# Substitutions in a nanobody against a DUF433 domain-containing protein

The target was a DUF433 domain-containing protein from the Terrabacteria group.

Target sequence: MEIPCSLQGVLTSSPEVLGGTICFAGTRVPVETFLDYIETGHSLERFLDGFPSVSETQAKKVLEWQSENSRLVLGLAS

Starting nanobody sequence: QVQLVESGGGLVQPGGSLRLSCAASGFTGTIALANWYRQVPGQGLEWVTSINLFGRTRYADSVKGRFTVSRDNPKSTVSLQMNSLKPEDTGVYYCMALLEKYDASYHWGQGTQVTVSS

All complexes were modeled, and the binding outcomes drawn from them were predictions, not measurements.

## CDR1 and CDR3 around target Phe51

Round 1 introduced A32L into the starting design, the first template. Binder Ala32, in CDR1, lay against target Phe51. Predicted binding was much weaker, and the template was unchanged. No reliable complex emerged, possibly because the space beside Phe51 could not hold a branched leucine.

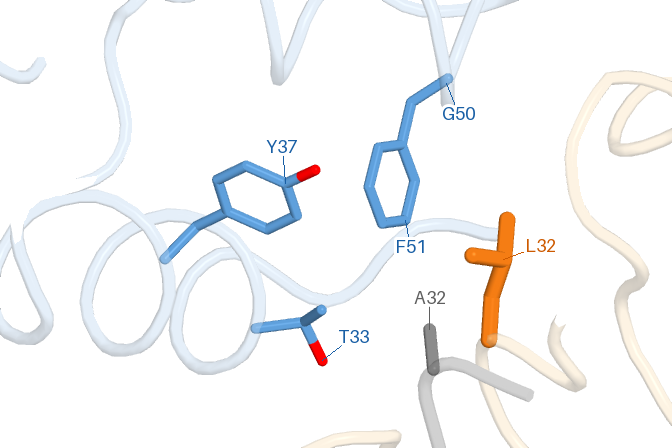
A32L, with the old side chain in gray, the new one in orange, and target Thr33, Tyr37, Gly50 and Phe51 in blue. Only one of the repeated predictions is pictured each time, with dashes for its possible hydrogen bonds; only those that persist from model to model count as bonds in the text.

Round 2 tested D103L+Y106W in CDR3. Binder Asp103 touched target Val29, Phe51 and Pro52 and hydrogen-bonded to the backbone and side chain of Ser53. Binder Tyr106 contacted target Val17, Leu18 and Arg28, with a hydrogen bond to the Arg28 backbone. The calculation strongly disfavored the pair, which was dropped. The variant could not be placed with confidence. A leucine side chain cannot reproduce the bonds to Ser53, although the larger tryptophan may also have interfered.

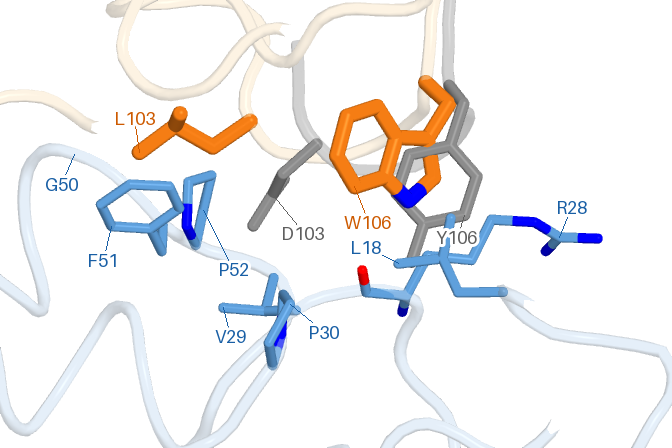
D103L+Y106W laid onto the template's pose, near target Leu18, Arg28, Val29 and Phe51.

In round 3, L98Y+D103Y replaced binder Leu98, which rested on target Val29 and Phe51, together with Asp103, the partner of target Ser53. This was predicted to be very harmful and was not kept. No dependable binding mode was found. Two added rings may have crowded the same patch, but their effects were not separated.

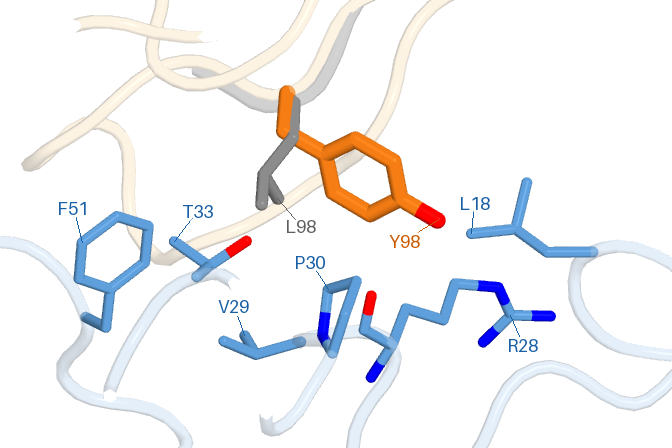
L98Y superimposed on the template's pose, with target Arg28, Val29, Pro30 and Phe51.

## CDR2 and the target loop around Leu18 and Arg28

Round 4 combined F54H+S105G. Binder Phe54, in CDR2, contacted target Asp36, Tyr37, Thr40 and His42, whereas binder Ser105, in CDR3, only grazed target Arg28. The pair was predicted to be harmless but offered no advantage, so the template stayed. His54 retained only the Thr40 contact, Gly105 remained peripheral, and binder Glu100 gained packing against target Tyr37. A smaller, more polar ring thus seemed tolerable, at least in this combination.

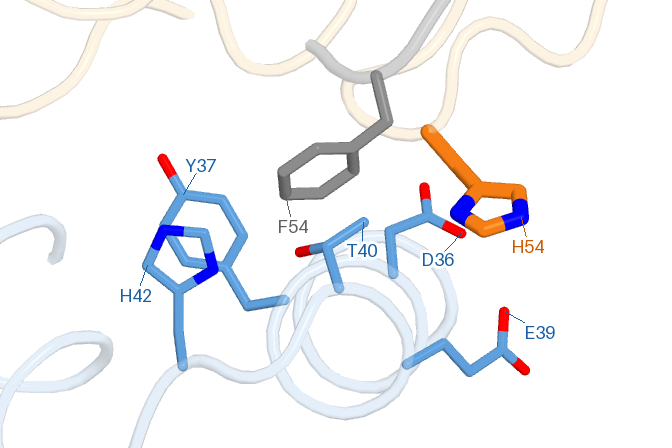
F54H beside target Asp36, Tyr37, Thr40 and His42.

Round 5 made R58K+Y106E. Binder Arg58, in CDR2, formed a salt bridge with target Glu32, and binder Tyr106 lay across target Val17, Leu18 and Arg28. Predicted binding was stronger, and the variant became the template. Glu106 formed a salt bridge with Arg28, while Lys58 touched target Thr21 instead of Glu32. Binder Leu33 gained contacts with target Leu18 and Pro30, and binder Trp47 with Leu18, although CDR3 lost some contact with target Phe51 and Asp49. Charge pairing and repacking around Leu18 were plausible causes, but this round alone could not credit either substitution.

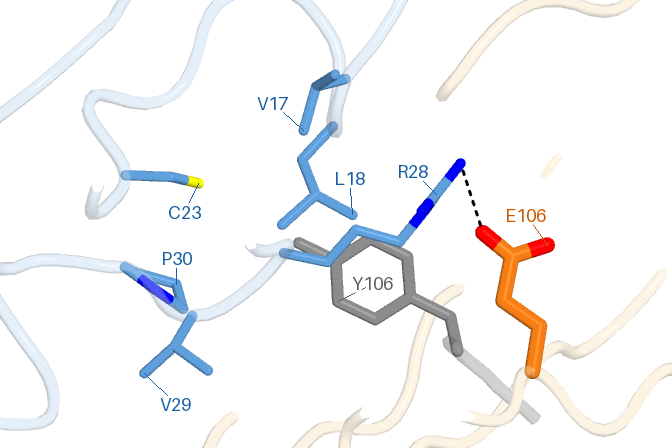
Y106E with target Val17, Leu18, Arg28 and neighboring residues.

In round 6, E106K reversed the charge of binder Glu106, the salt-bridge partner of target Arg28. The substitution was strongly disfavored by the calculation, and glutamate was retained. Lys106 still touched Arg28, which brought two positive charges close together. The exchange of attraction for repulsion probably explained the loss.

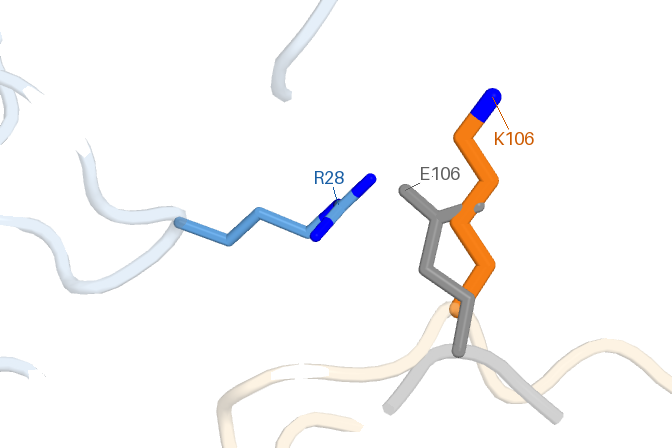
E106K next to target Arg28.

Round 7 examined L33Y+E106A. Binder Leu33, in CDR1, sat against target Leu18 and Pro30, and binder Glu106 paired with target Arg28. Predicted binding was far weaker, so neither change was adopted. Tyr33 touched the same residues as leucine had, and Ala106 touched Arg28 without a salt bridge. A bulky, partly polar ring may have suited the nonpolar patch poorly, but the contacts did not establish the cause.

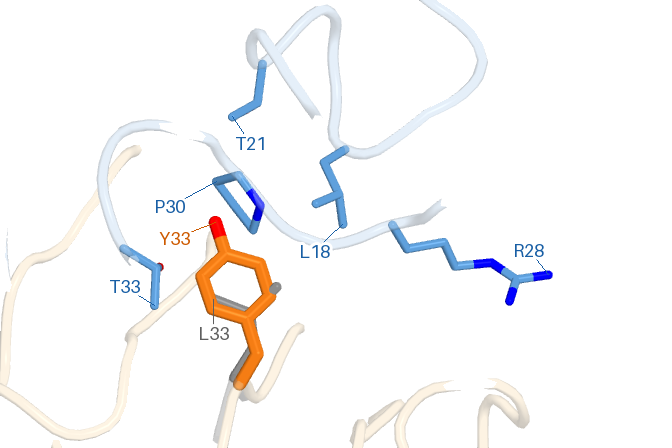
L33Y among target Leu18, Thr21, Arg28, Pro30 and Thr33.

## CDR2 and the acidic target helix

Round 8 introduced R56L+K58R. Binder Arg56 formed salt bridges with target Glu32 and Asp36, and binder Lys58 touched target Thr21. The combination was predicted to be very harmful and was discarded. The nanobody shifted, with Arg58 taking over both acids and Leu56 scarcely reaching Asp36. Some contacts appeared elsewhere, but binder Leu33, Trp47 and Asn52 lost their respective contacts with target Leu18, Gly19 and Thr33. Pairing the acids from position 58 apparently came at the expense of the wider fit.

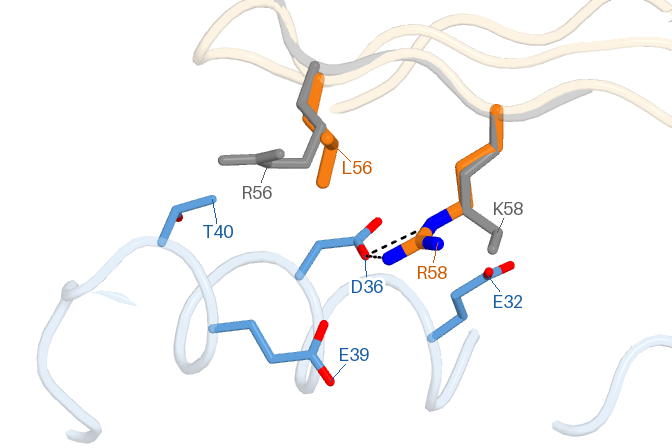
R56L+K58R near target Glu32, Asp36, Glu39 and Thr40, with the old binder laid onto the new pose.

Round 9 tested K58R alone, replacing the binder lysine that lay against target Thr21. The calculation favored this reversion, and it entered the template. Arg58 regained its salt bridge with target Glu32, perhaps through the longer reach of its guanidinium group. The template now differed from the starting design only by Y106E, which pointed to that substitution as the source of the predicted gain in round 5.

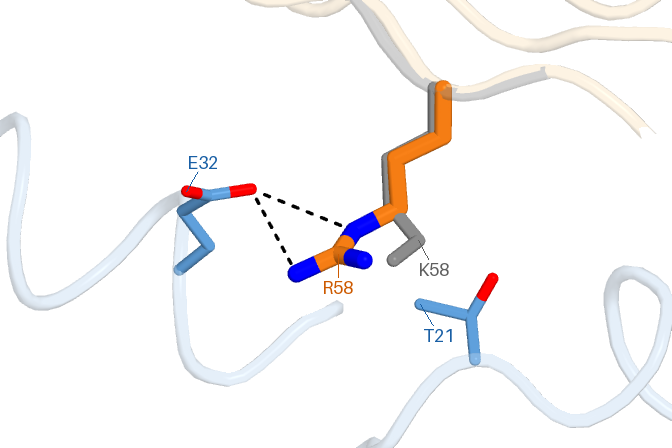
K58R with target Thr21 and Glu32.

In round 10, R56L+E106A replaced binder Arg56, paired with target Glu32 and Asp36, and binder Glu106, paired with target Arg28. Much weaker binding was predicted, and the template stood. Leu56 and Ala106 touched Asp36 and Arg28, respectively, without charge pairing. The nanobody moved again: its Arg58 reached target Asp36 and Glu39, and its Tyr37 met target Leu18, which binder Leu33 and Trp47 no longer touched. Both variants containing R56L had shifted, suggesting that Arg56 helped set the binding orientation.

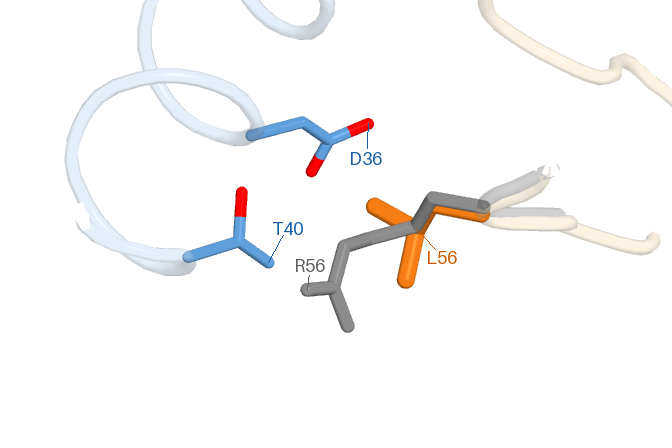
R56L beside target Asp36 and Thr40, with the old binder superimposed on the new pose.

## Loop packing and neighboring polar contacts

Round 11 applied L33R+K101G. Binder Leu33 contacted target Leu18 and Pro30, while binder Lys101, in CDR3, made a salt bridge with target Asp49 and a backbone hydrogen bond with Gly50. The pair was heavily disfavored by the calculation and was set aside. No credible complex was obtained. Either a charge on the nonpolar patch or a more flexible CDR3 lacking its salt bridge could have been responsible.

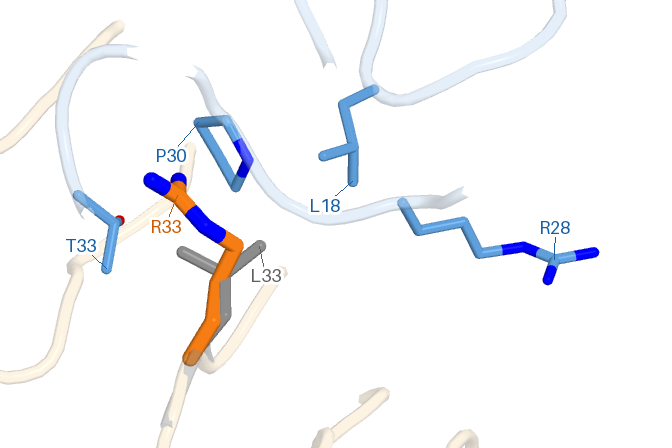
L33R laid onto the template's pose, near target Leu18, Arg28, Pro30 and Thr33.

Round 12 used L33V+R56Y, altering the binder leucine on target Leu18 and Pro30 and the binder arginine on target Glu32 and Asp36. Predicted binding weakened sharply, leaving the template as it was. The variant's placement was uncertain. Valine may have been too short for the patch, and tyrosine offered the acids no positive charge.

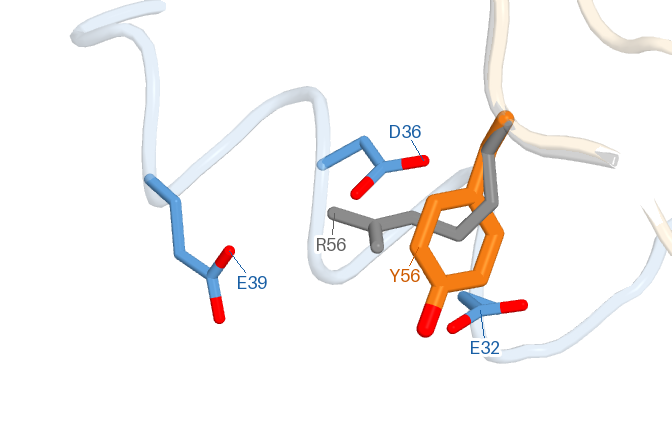
R56Y overlaid on the template's pose, with target Glu32, Asp36 and Glu39.

Round 13 tested R58Q+D103I. Binder Arg58 paired with target Glu32, and binder Asp103 lay against target Val29 and Phe51 while hydrogen-bonding to Ser53. The substitutions were predicted to be highly harmful together and were not retained. Modeling gave no trustworthy arrangement. Glutamine cannot form a salt bridge and isoleucine has no side-chain hydrogen-bond acceptor, so either loss may have mattered.

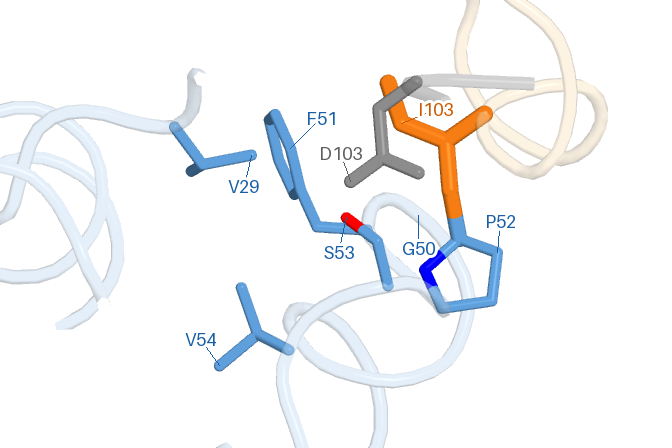
D103I near target Val29, Phe51, Pro52 and Ser53.

Round 14 combined A32G+E106A. Binder Ala32 rested on target Phe51, and binder Glu106 formed the salt bridge with target Arg28. The pair was predicted to be helpful and was carried into the template. Gly32 only brushed Phe51, which binder Leu53 now contacted. Ala106 stayed against Arg28, and Tyr37 of the binder framework gained a hydrogen bond to the backbone of target Leu18. Removing a methyl group may have let the nanobody settle differently, in keeping with the poor result for the larger leucine at position 32, although neither substitution was tested alone. The Arg28 salt bridge was evidently dispensable here, which cast more suspicion on L33Y and R56L in rounds 7 and 10.

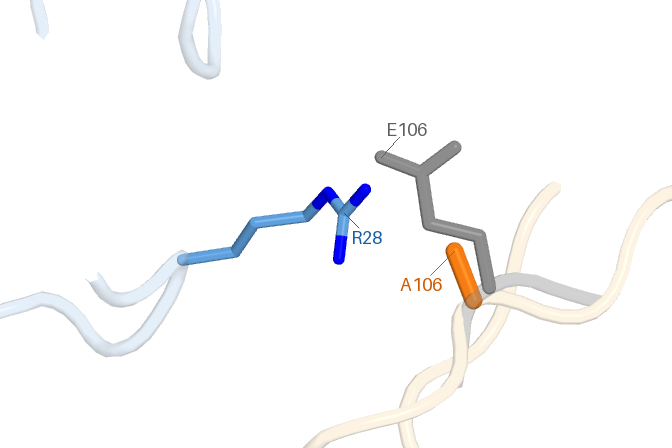
E106A beside target Arg28.

## CDR2 along the target helix and CDR3 at the adjoining loops

Round 15 introduced F54W+R58W. Binder Phe54 lay among target Asp36, Tyr37, Thr40 and His42, and in this template binder Arg58 hydrogen-bonded to target Thr21. The calculation strongly disfavored the variant, and it was dropped. No well-defined pose resulted. Two indole rings may have been too bulky for this face, and position 58 also lost its positive charge.

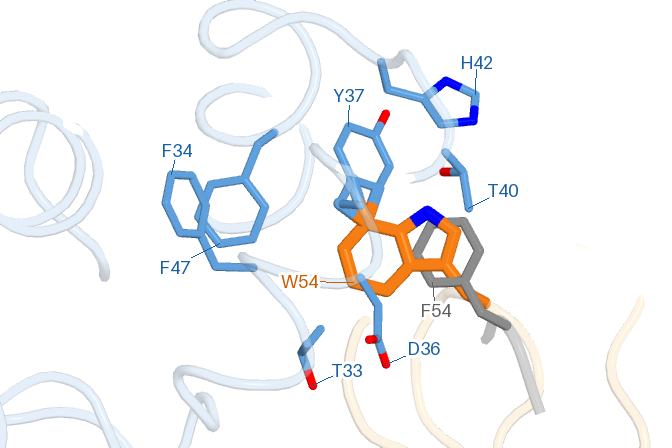
F54W with target Asp36, Tyr37, Thr40, His42 and nearby residues.

In round 16, L53Y+L98F replaced binder Leu53, which touched target Tyr37 and Phe51, and binder Leu98, which by then touched target Arg28. Predicted binding was much weaker, and both leucines were kept. The nanobody could not be positioned reliably. As in round 3, aromatic rings may have overfilled space suited to leucine, though no single substitution was isolated.

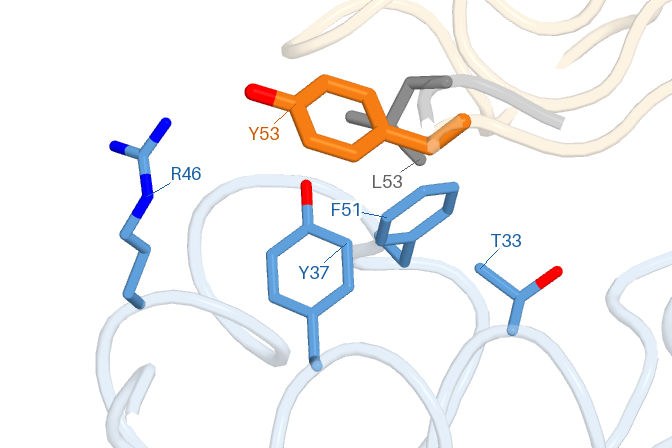
L53Y among target Thr33, Tyr37, Arg46 and Phe51.

Round 17 examined L33V+D103N. Binder Leu33 contacted target Leu18 and Pro30, and binder Asp103 touched target Val29 and Phe51 and bonded to Ser53. The pair was predicted to do considerable harm and was not adopted. No convincing complex formed. Asparagine preserves the size of aspartate but not its charge, and may have accepted the Ser53 hydrogen bonds less well. The shorter valine, also present in round 12, was an equally possible cause.

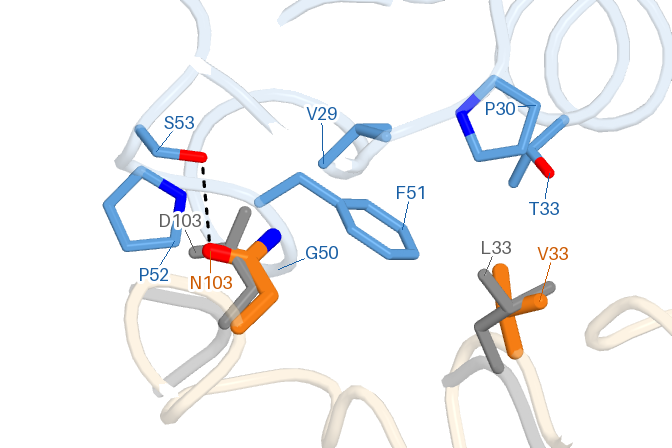
L33V+D103N with target Val29, Pro30, Phe51 and Ser53.

Round 18 made N52S in CDR2, where binder Asn52 hydrogen-bonded to target Thr33 and Asp36. Far weaker binding was predicted, so asparagine remained. Ser52 made no consistent target contact. Binder Leu53 also parted from target Tyr37 and Phe51, and binder Leu33 from target Leu18, although binder Arg58 regained target Glu32. Serine was probably too short to reach the helix, and the lost hydrogen bonds may have supported the surrounding packing.

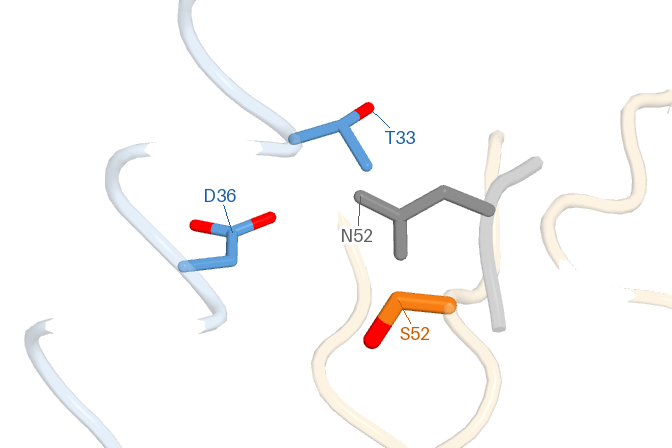
N52S beside target Thr33 and Asp36.

## The whole interface

The best design was the template from round 14. It differed from the starting nanobody by A32G+Y106A, and its predicted binding was much stronger, with a confidently modeled interface.

Final nanobody sequence: QVQLVESGGGLVQPGGSLRLSCAASGFTGTIGLANWYRQVPGQGLEWVTSINLFGRTRYADSVKGRFTVSRDNPKSTVSLQMNSLKPEDTGVYYCMALLEKYDASAHWGQGTQVTVSS

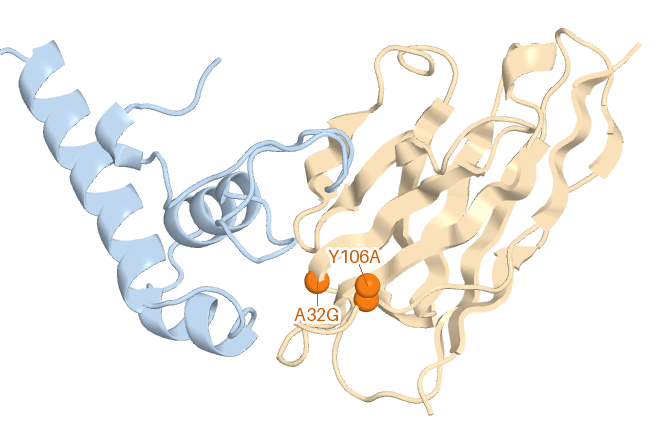
The final complex, with the target in pale blue, the binder in pale orange and the side chains that differ from the start as orange spheres.

Along the target's acidic helix, the predictions favored asparagine at binder position 52, hydrogen-bonded to target Thr33 and Asp36, and arginine at 56, paired with target Glu32, Asp36 and Glu39. Arginine was preferred to lysine at binder position 58. Binder Phe54 covered the helix near target Tyr37 and Thr40, where histidine also seemed acceptable.

At the target's loops, the favored design kept leucines at binder positions 33, 53 and 98, while its framework Tyr37 and Trp47 engaged target Leu18. In CDR3, binder Asp103 hydrogen-bonded to target Ser53, binder Glu100 engaged target Tyr37 and Arg46, and the backbone of binder Lys101 bonded to target Gly50. Binder position 32 called for a very small residue. Opposite target Arg28, position 106 did well with glutamate, or with alanine when accompanied by binder Gly32.

The clearest things to avoid in the binder, each disfavored by the calculation on its own, were leucine at 32, serine at 52 and lysine at 106. Replacing binder Leu33, Arg56 or Asp103, or placing larger aromatic side chains at 53, 54, 58 or 98, also accompanied much weaker predicted binding, although that evidence came only from paired substitutions.